# Mutating a minibinder against UreE

The target is the urease accessory protein UreE from Paenibacillus.

Target sequence: MIIEQIVGNLDRLDPEEIKKRHTEKVYLESSDLVKRIQRVKTDHGKEIGIRLKDPRDLVAGDILYMDDTNMIVIDVLSDDLIVIRPRSLKEMGTIAHQLGNRHLPAQFEGDEMLVQYDYLVEELLMQLGIPYQREERKVKQAFRHIGHSHG

Starting binder: GFERIEREVRRVMEEVPPELVEKALEEIRKLSPAILEGMERRLEIMGLDSPETRKRLASLLKSALRGAGVENFEEIVRRAMRRFEERRRR

Backbone model:
Amino acid sequence: MIIEQIVGNLDRLDPEEIKKRHTEKVYLESSDLVKRIQRVKTDHGKEIGIRLKDPRDLVAGDILYMDDTNMIVIDVLSDDLIVIRPRSLKEMGTIAHQLGNRHLPAQFEGDEMLVQYDYLVEELLMQLGIPYQREERKVKQAFRHIGHSHG
Amino acid sequence: GFERIEREVRRVMEEVPPELVEKALEEIRKLSPAILEGMERRLEIMGLDSPETRKRLASLLKSALRGAGVENFEEIVRRAMRRFEERRRR
Repeated sequence: MIIEQIVGNLDRLDPEEIKKRHTEKVYLESSDLVKRIQRVKTDHGKEIGIRLKDPRDLVAGDILYMDDTNMIVIDVLSDDLIVIRPRSLKEMGTIAHQLGNRHLPAQFEGDEMLVQYDYLVEELLMQLGIPYQREERKVKQAFRHIGHSHG
Repeated sequence: GFERIEREVRRVMEEVPPELVEKALEEIRKLSPAILEGMERRLEIMGLDSPETRKRLASLLKSALRGAGVENFEEIVRRAMRRFEERRRR
């Protein structure tokens, strides 16, 4: 089975449409969401080739296949994250600039900045006195490195 | 659960002095239940054949040994991971 386009996403599907279908999962590392060409296996052992024509990343909850009774969806493995909760725009600017200078990819959700856990980042946050928490989370999108645009 | 984490740490750190292995495990056990379950699930689903799972285990080991006060923690982990890779490939 070769998948050339994403059918939809669970976020845009009515709960009743989800509930009436059996769901097979493809577990991916968050870093694999950038791979538009890859071989994967479902939790039922089915081998699937992904070869997307569209130049976009996979996203958590993306539907690879759907019919009346079954669907195959992306389920992203959780990441060990540092969730940074700056108390002001100045604190957000300070930490974003510092981590950007270190070329660390980040995501932003509301007032939160998310980076993958690194003890050096934790040390920096403690030194700056910026509130944070270490959390296990499933990210919606990949953390992009500058070099990934070449692949 | 902690069973897979302990097993894989002991396999990876097979050639590391036992007192350092126990220090690492002690520090890893202090992590939140969510982090431990996340790592257990990664080991279950992906295993150490996954480069990303190996990278995550190495990160846990480094932070654990650092937290235990082991000054050369990066080199210890780097060597342990390299030796483990060599043993896996035969």

All structures and binding effects here are computed, and none has been tested experimentally.

## I35V, E52L and R66E

Q: Binder I35 rests against target R134, E52 against target E29, and R66 contacts target Y119 and salt-bridges to E123. What follows from I35V, E52L and R66E together?

A: Predicted affinity is far lower, with no reliable bound structure, so the starting binder remains the current lead. E66 might repel target E123, but any of the mutations could be responsible.

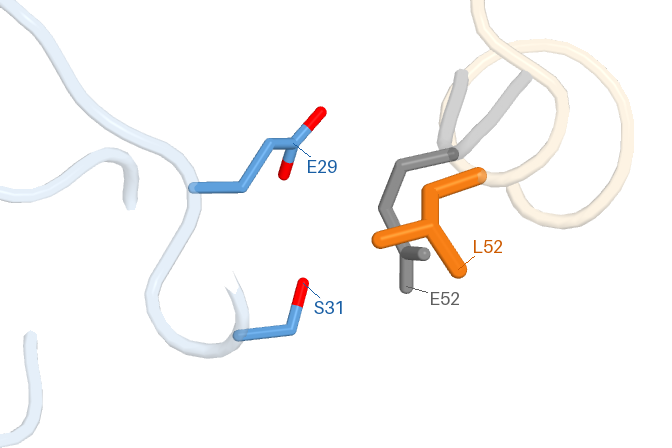
E52L beside target E29 and S31, with the old side chain gray, the new one orange and target residues blue. In every panel, a dashed line is a polar contact in that particular model; the discussion ignores those that don't recur across predictions.

## L31E, I45E and F73N

Q: Binder L31 grazes target R134, while I45 and F73 lie against target Y27 and Y119, respectively. How do L31E, I45E and F73N fare?

A: The variant has much lower predicted affinity and no dependable pose. Polar replacements may cover the tyrosine rings poorly, though their separate effects are unknown.

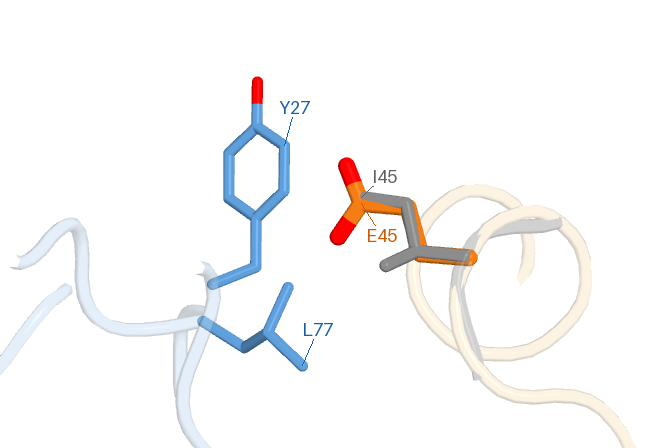
I45E overlaid on the earlier pose, with target Y27 and L77.

## R42Y

Q: Binder R42 salt-bridges to target E29 and D79, contacts L77 and hydrogen-bonds to the S78 backbone. What does R42Y do?

A: It leaves predicted affinity far lower and the placement uncertain. Neutral tyrosine probably cannot replace a positive charge shared between acids.

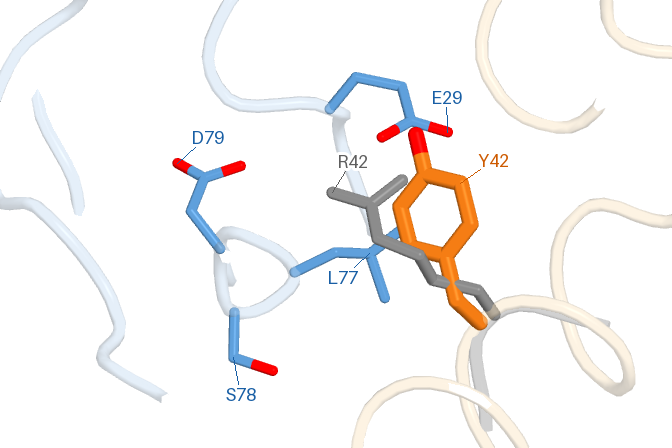
R42Y overlaid on the earlier pose, with target E29, L77, S78 and D79.

## R56A

Q: Binder R56 lies against target D79 in a salt bridge. What happens with R56A?

A: Predicted affinity is much lower, and no convincing complex emerges. Alanine likely lacks the reach and charge this acidic patch calls for.

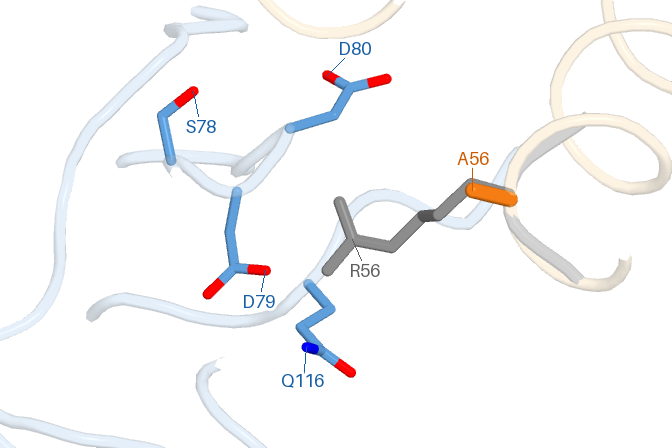
R56A overlaid on the earlier pose, with target S78, D79, D80 and Q116.

## G38Y

Q: Binder G38, in helix 3, brushes target S78 and E136. How does G38Y compare?

A: Far lower predicted affinity comes with an unresolved pose. Glycine may permit a close approach that a bulky ring obstructs.

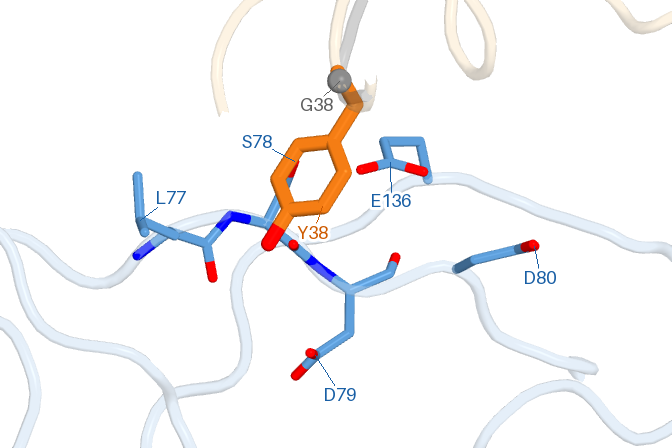
G38Y overlaid on the earlier pose, with target L77, S78, D79, D80 and E136.

## R66M

Q: Binder R66 touches target Y119 and pairs with E123. What is the effect of R66M?

A: Predicted affinity is higher, and this variant becomes the current lead. M66 keeps the Y119 contact but loses E123. Nonpolar contact with the ring may matter more than the salt bridge, although the contacts alone do not explain the gain.

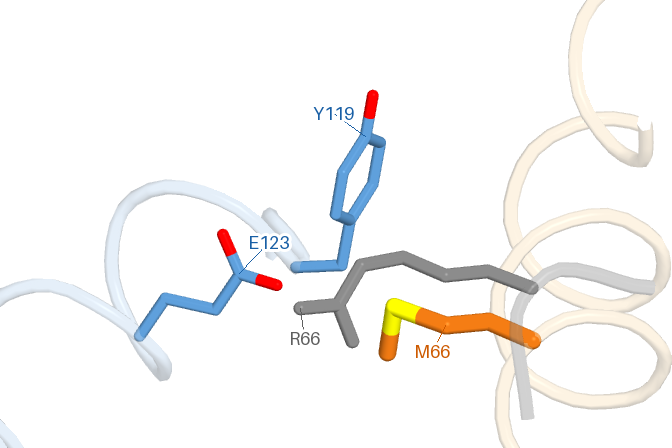
R66M with target Y119 and E123.

## I35T

Q: Binder I35 sits against target R134. Where does I35T leave the design?

A: Well below the current lead: predicted affinity is far lower, without a trustworthy pose. The smaller, polar threonine probably covers the hydrocarbon stretch of R134 less well.

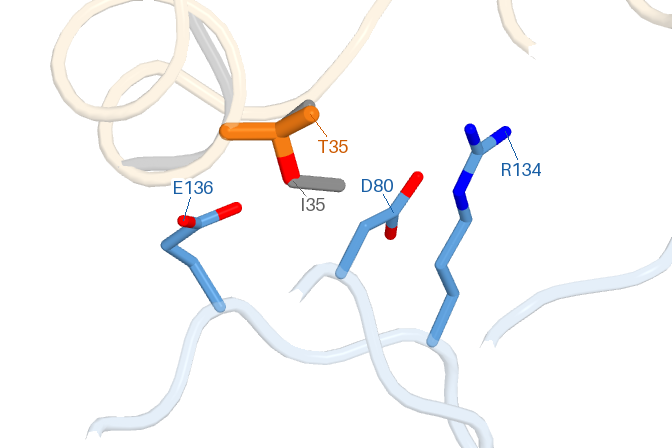
I35T with target D80, R134 and E136.

## R56Y

Q: In the current lead, binder R56 only skims target D79 and D80. What comes of R56Y?

A: The complex becomes uncertain, and predicted affinity is much lower. Since alanine also fared poorly, bulk alone seems insufficient; positive charge near these acids may count even without close contact.

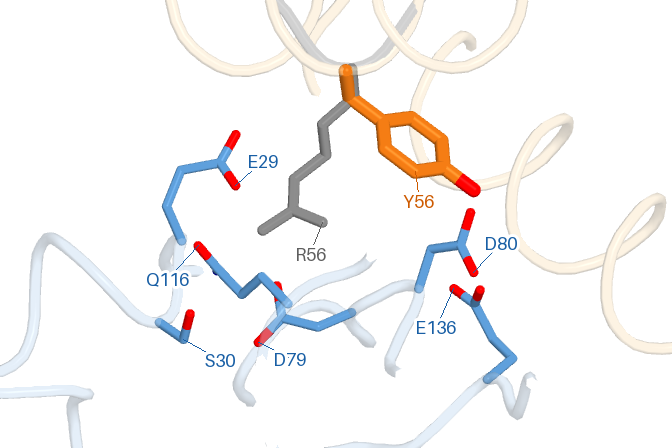
R56Y overlaid on the earlier pose, with target E29, S30, D79, D80, Q116 and E136.

## E52H, M66R and G67K

Q: Binder E52 contacts target E29, M66 contacts target Y119, and G67 has no consistent partner. What do E52H, M66R and G67K do together?

A: They give higher predicted affinity, and all carry forward into the current lead. H52 stays against E29 and adds a hydrogen bond to target S31. The restored R66 regains its E123 salt bridge, while K67 lies near the like-charged target R134. Removing an acid beside E29 plausibly helps, but no mutation can be credited individually.

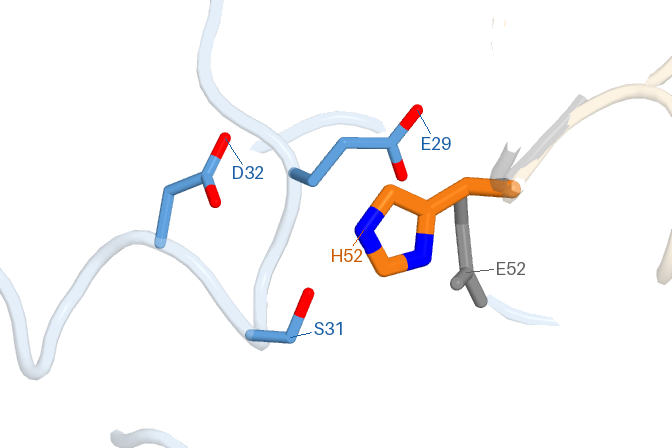
E52H with target E29, S31 and D32.

## G1S

Q: Binder G1, at the N-terminus, makes no lasting target contact. What does G1S change?

A: Predicted affinity is essentially unchanged, and the current lead keeps glycine. S1 also finds no steady partner, which probably explains the indifference.

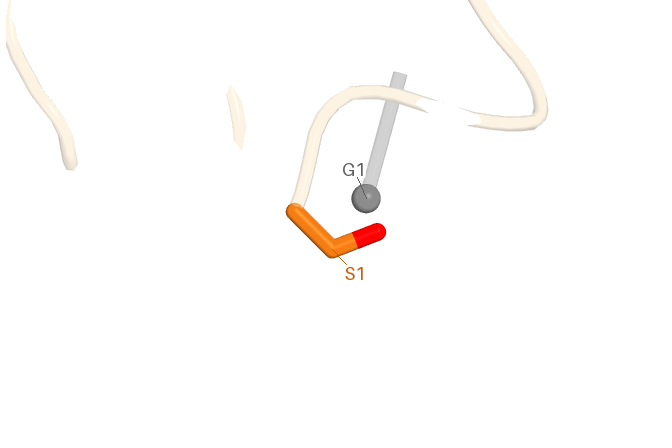
G1S, with no target residue close enough to draw.

## S63T

Q: Binder S63, in helix 4, rests against target Y117. How does S63T fare?

A: Predicted affinity is lower, so serine stays. T63 only grazes target Y117 and Y119. Its branched side chain may fit this spot less well or disfavor the helix.

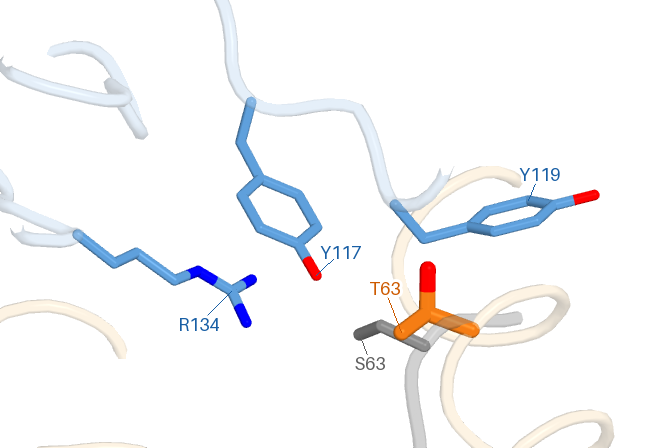
S63T with target Y117, Y119 and R134.

## R42E, F73Y and E74D

Q: Binder R42 engages target E29, L77, S78 and D79; F73 contacts target Y119, and E74 hydrogen-bonds to it. What follows from R42E, F73Y and E74D?

A: No credible pose is found, and predicted affinity is far lower. An acid between E29 and D79 is a likely cause, consistent with R42Y, but the other mutations may contribute.

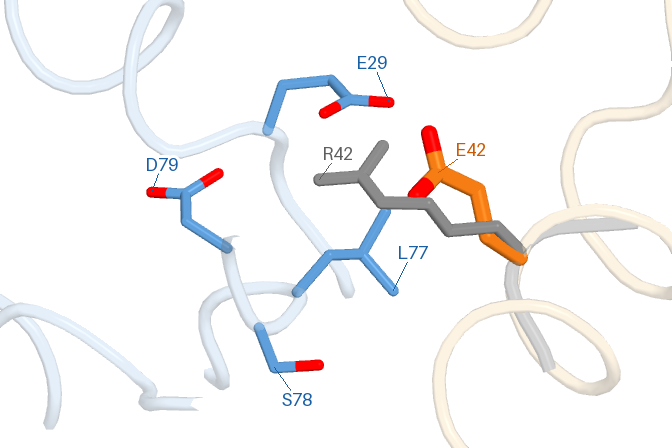
R42E overlaid on the earlier pose, with target E29, L77, S78 and D79.

## L31M, I45P and E74K

Q: Binder L31 lightly touches target R134, I45 meets target Y27, and E74 hydrogen-bonds to target Y119. What results from L31M, I45P and E74K?

A: Much lower predicted affinity results, with the binding position unsettled. Proline could distort helix 3, and lysine cannot accept a hydrogen bond as glutamate does. This variant cannot separate those effects.

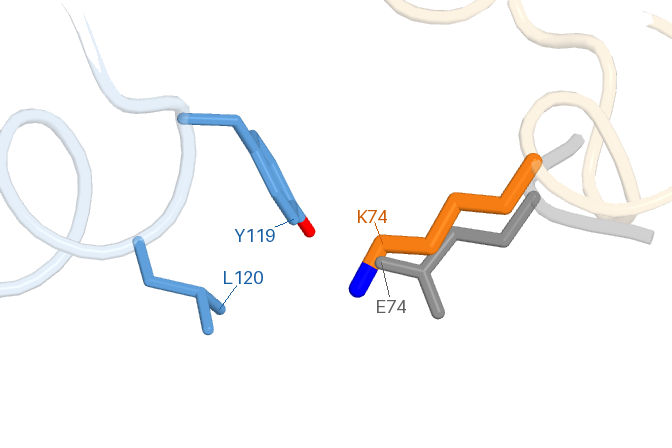
E74K with target Y119 and L120.

## I35K, H52M and R66K

Q: Binder I35 contacts target R134, H52 engages target E29 and S31, and R66 meets target Y119 and E123. How do I35K, H52M and R66K compare?

A: Predicted affinity is far lower, and the complex cannot be modeled reliably. K35 might repel R134, and M52 would probably lose the S31 hydrogen bond, but neither is tested alone.

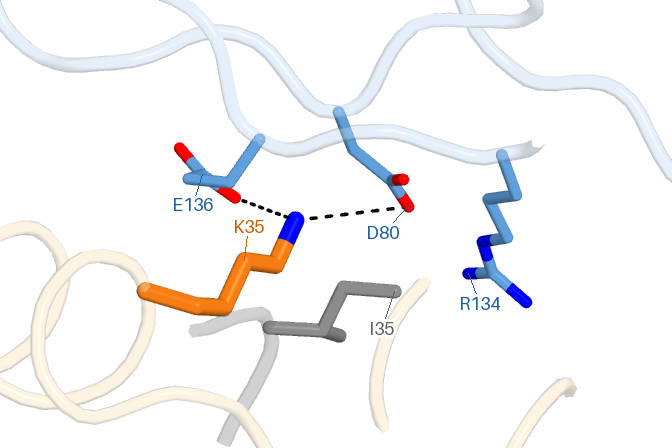
I35K with target D80, R134 and E136.

## G38K

Q: Binder G38 makes faint contact with target S78 and E136. What happens with G38K?

A: This variant has much lower predicted affinity and no secure placement. Lysine could in principle pair with E136, so its result, alongside tyrosine's, suggests a lack of room.

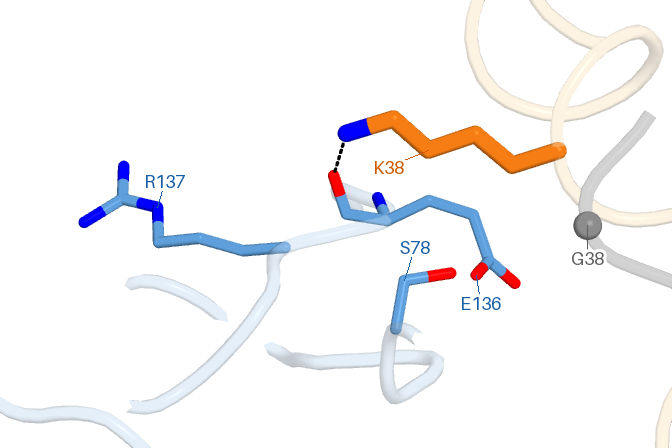
G38K with target S78, E136 and R137.

## K62L

Q: Binder K62, in helix 4, has no persistent target contact. What does K62L do?

A: It gives higher predicted affinity and becomes the current lead. L62 settles against target Y119, probably adding nonpolar cover to the ring. Elsewhere, binder L31 now lies firmly against target R134 and S63 hydrogen-bonds to it, suggesting a subtle shift in fit.

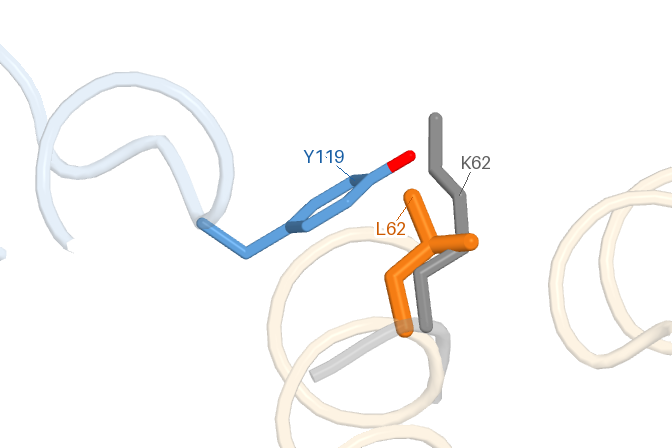
K62L with target Y119.

## What the predictions favor

The best design is the K62L variant, which differs from the start by E52H, K62L and G67K. Its predicted affinity is far higher than the starting binder's, and its interface is modeled with confidence.

Final binder: GFERIEREVRRVMEEVPPELVEKALEEIRKLSPAILEGMERRLEIMGLDSPHTRKRLASLLLSALRKAGVENFEEIVRRAMRRFEERRRR

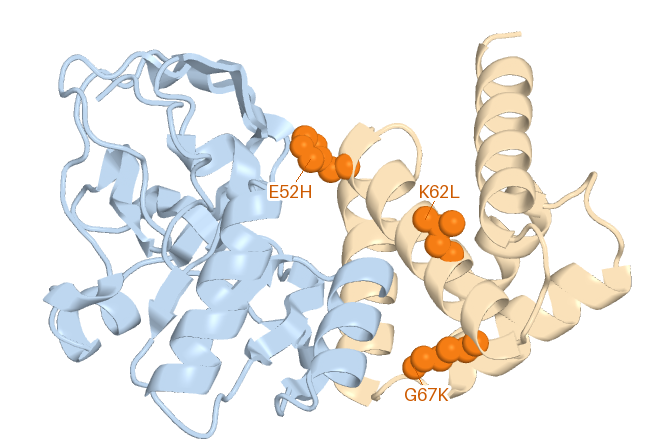
The final complex, with the target pale blue, the binder pale orange and side chains that differ from the start as orange spheres.

The predictions favor arginines facing the target's acids: binder R42 at E29 and D79, and R56, which ends up against D80 and salt-bridged to E136. Binder H52 contacts target E29 and hydrogen-bonds to S31, though its benefit is never isolated.

Nonpolar contacts appear to carry much of the rest. Binder L31 and I35 cover target R134, M46 meets L77, and I45 meets Y27, which also hydrogen-bonds to binder R41. Target Y119 is surrounded by binder L62, F73, the hydrogen-bonding E74 and a long side chain at 66, where arginine and methionine both feature in improved variants.

The predictions favor keeping binder G38 and S63 small. They argue against bulk at 38, threonine at 35 or 63, and removing the positive charge at 42 or 56. Proline in helix 3 and acids facing target acids also look risky, though that evidence comes from combined mutations.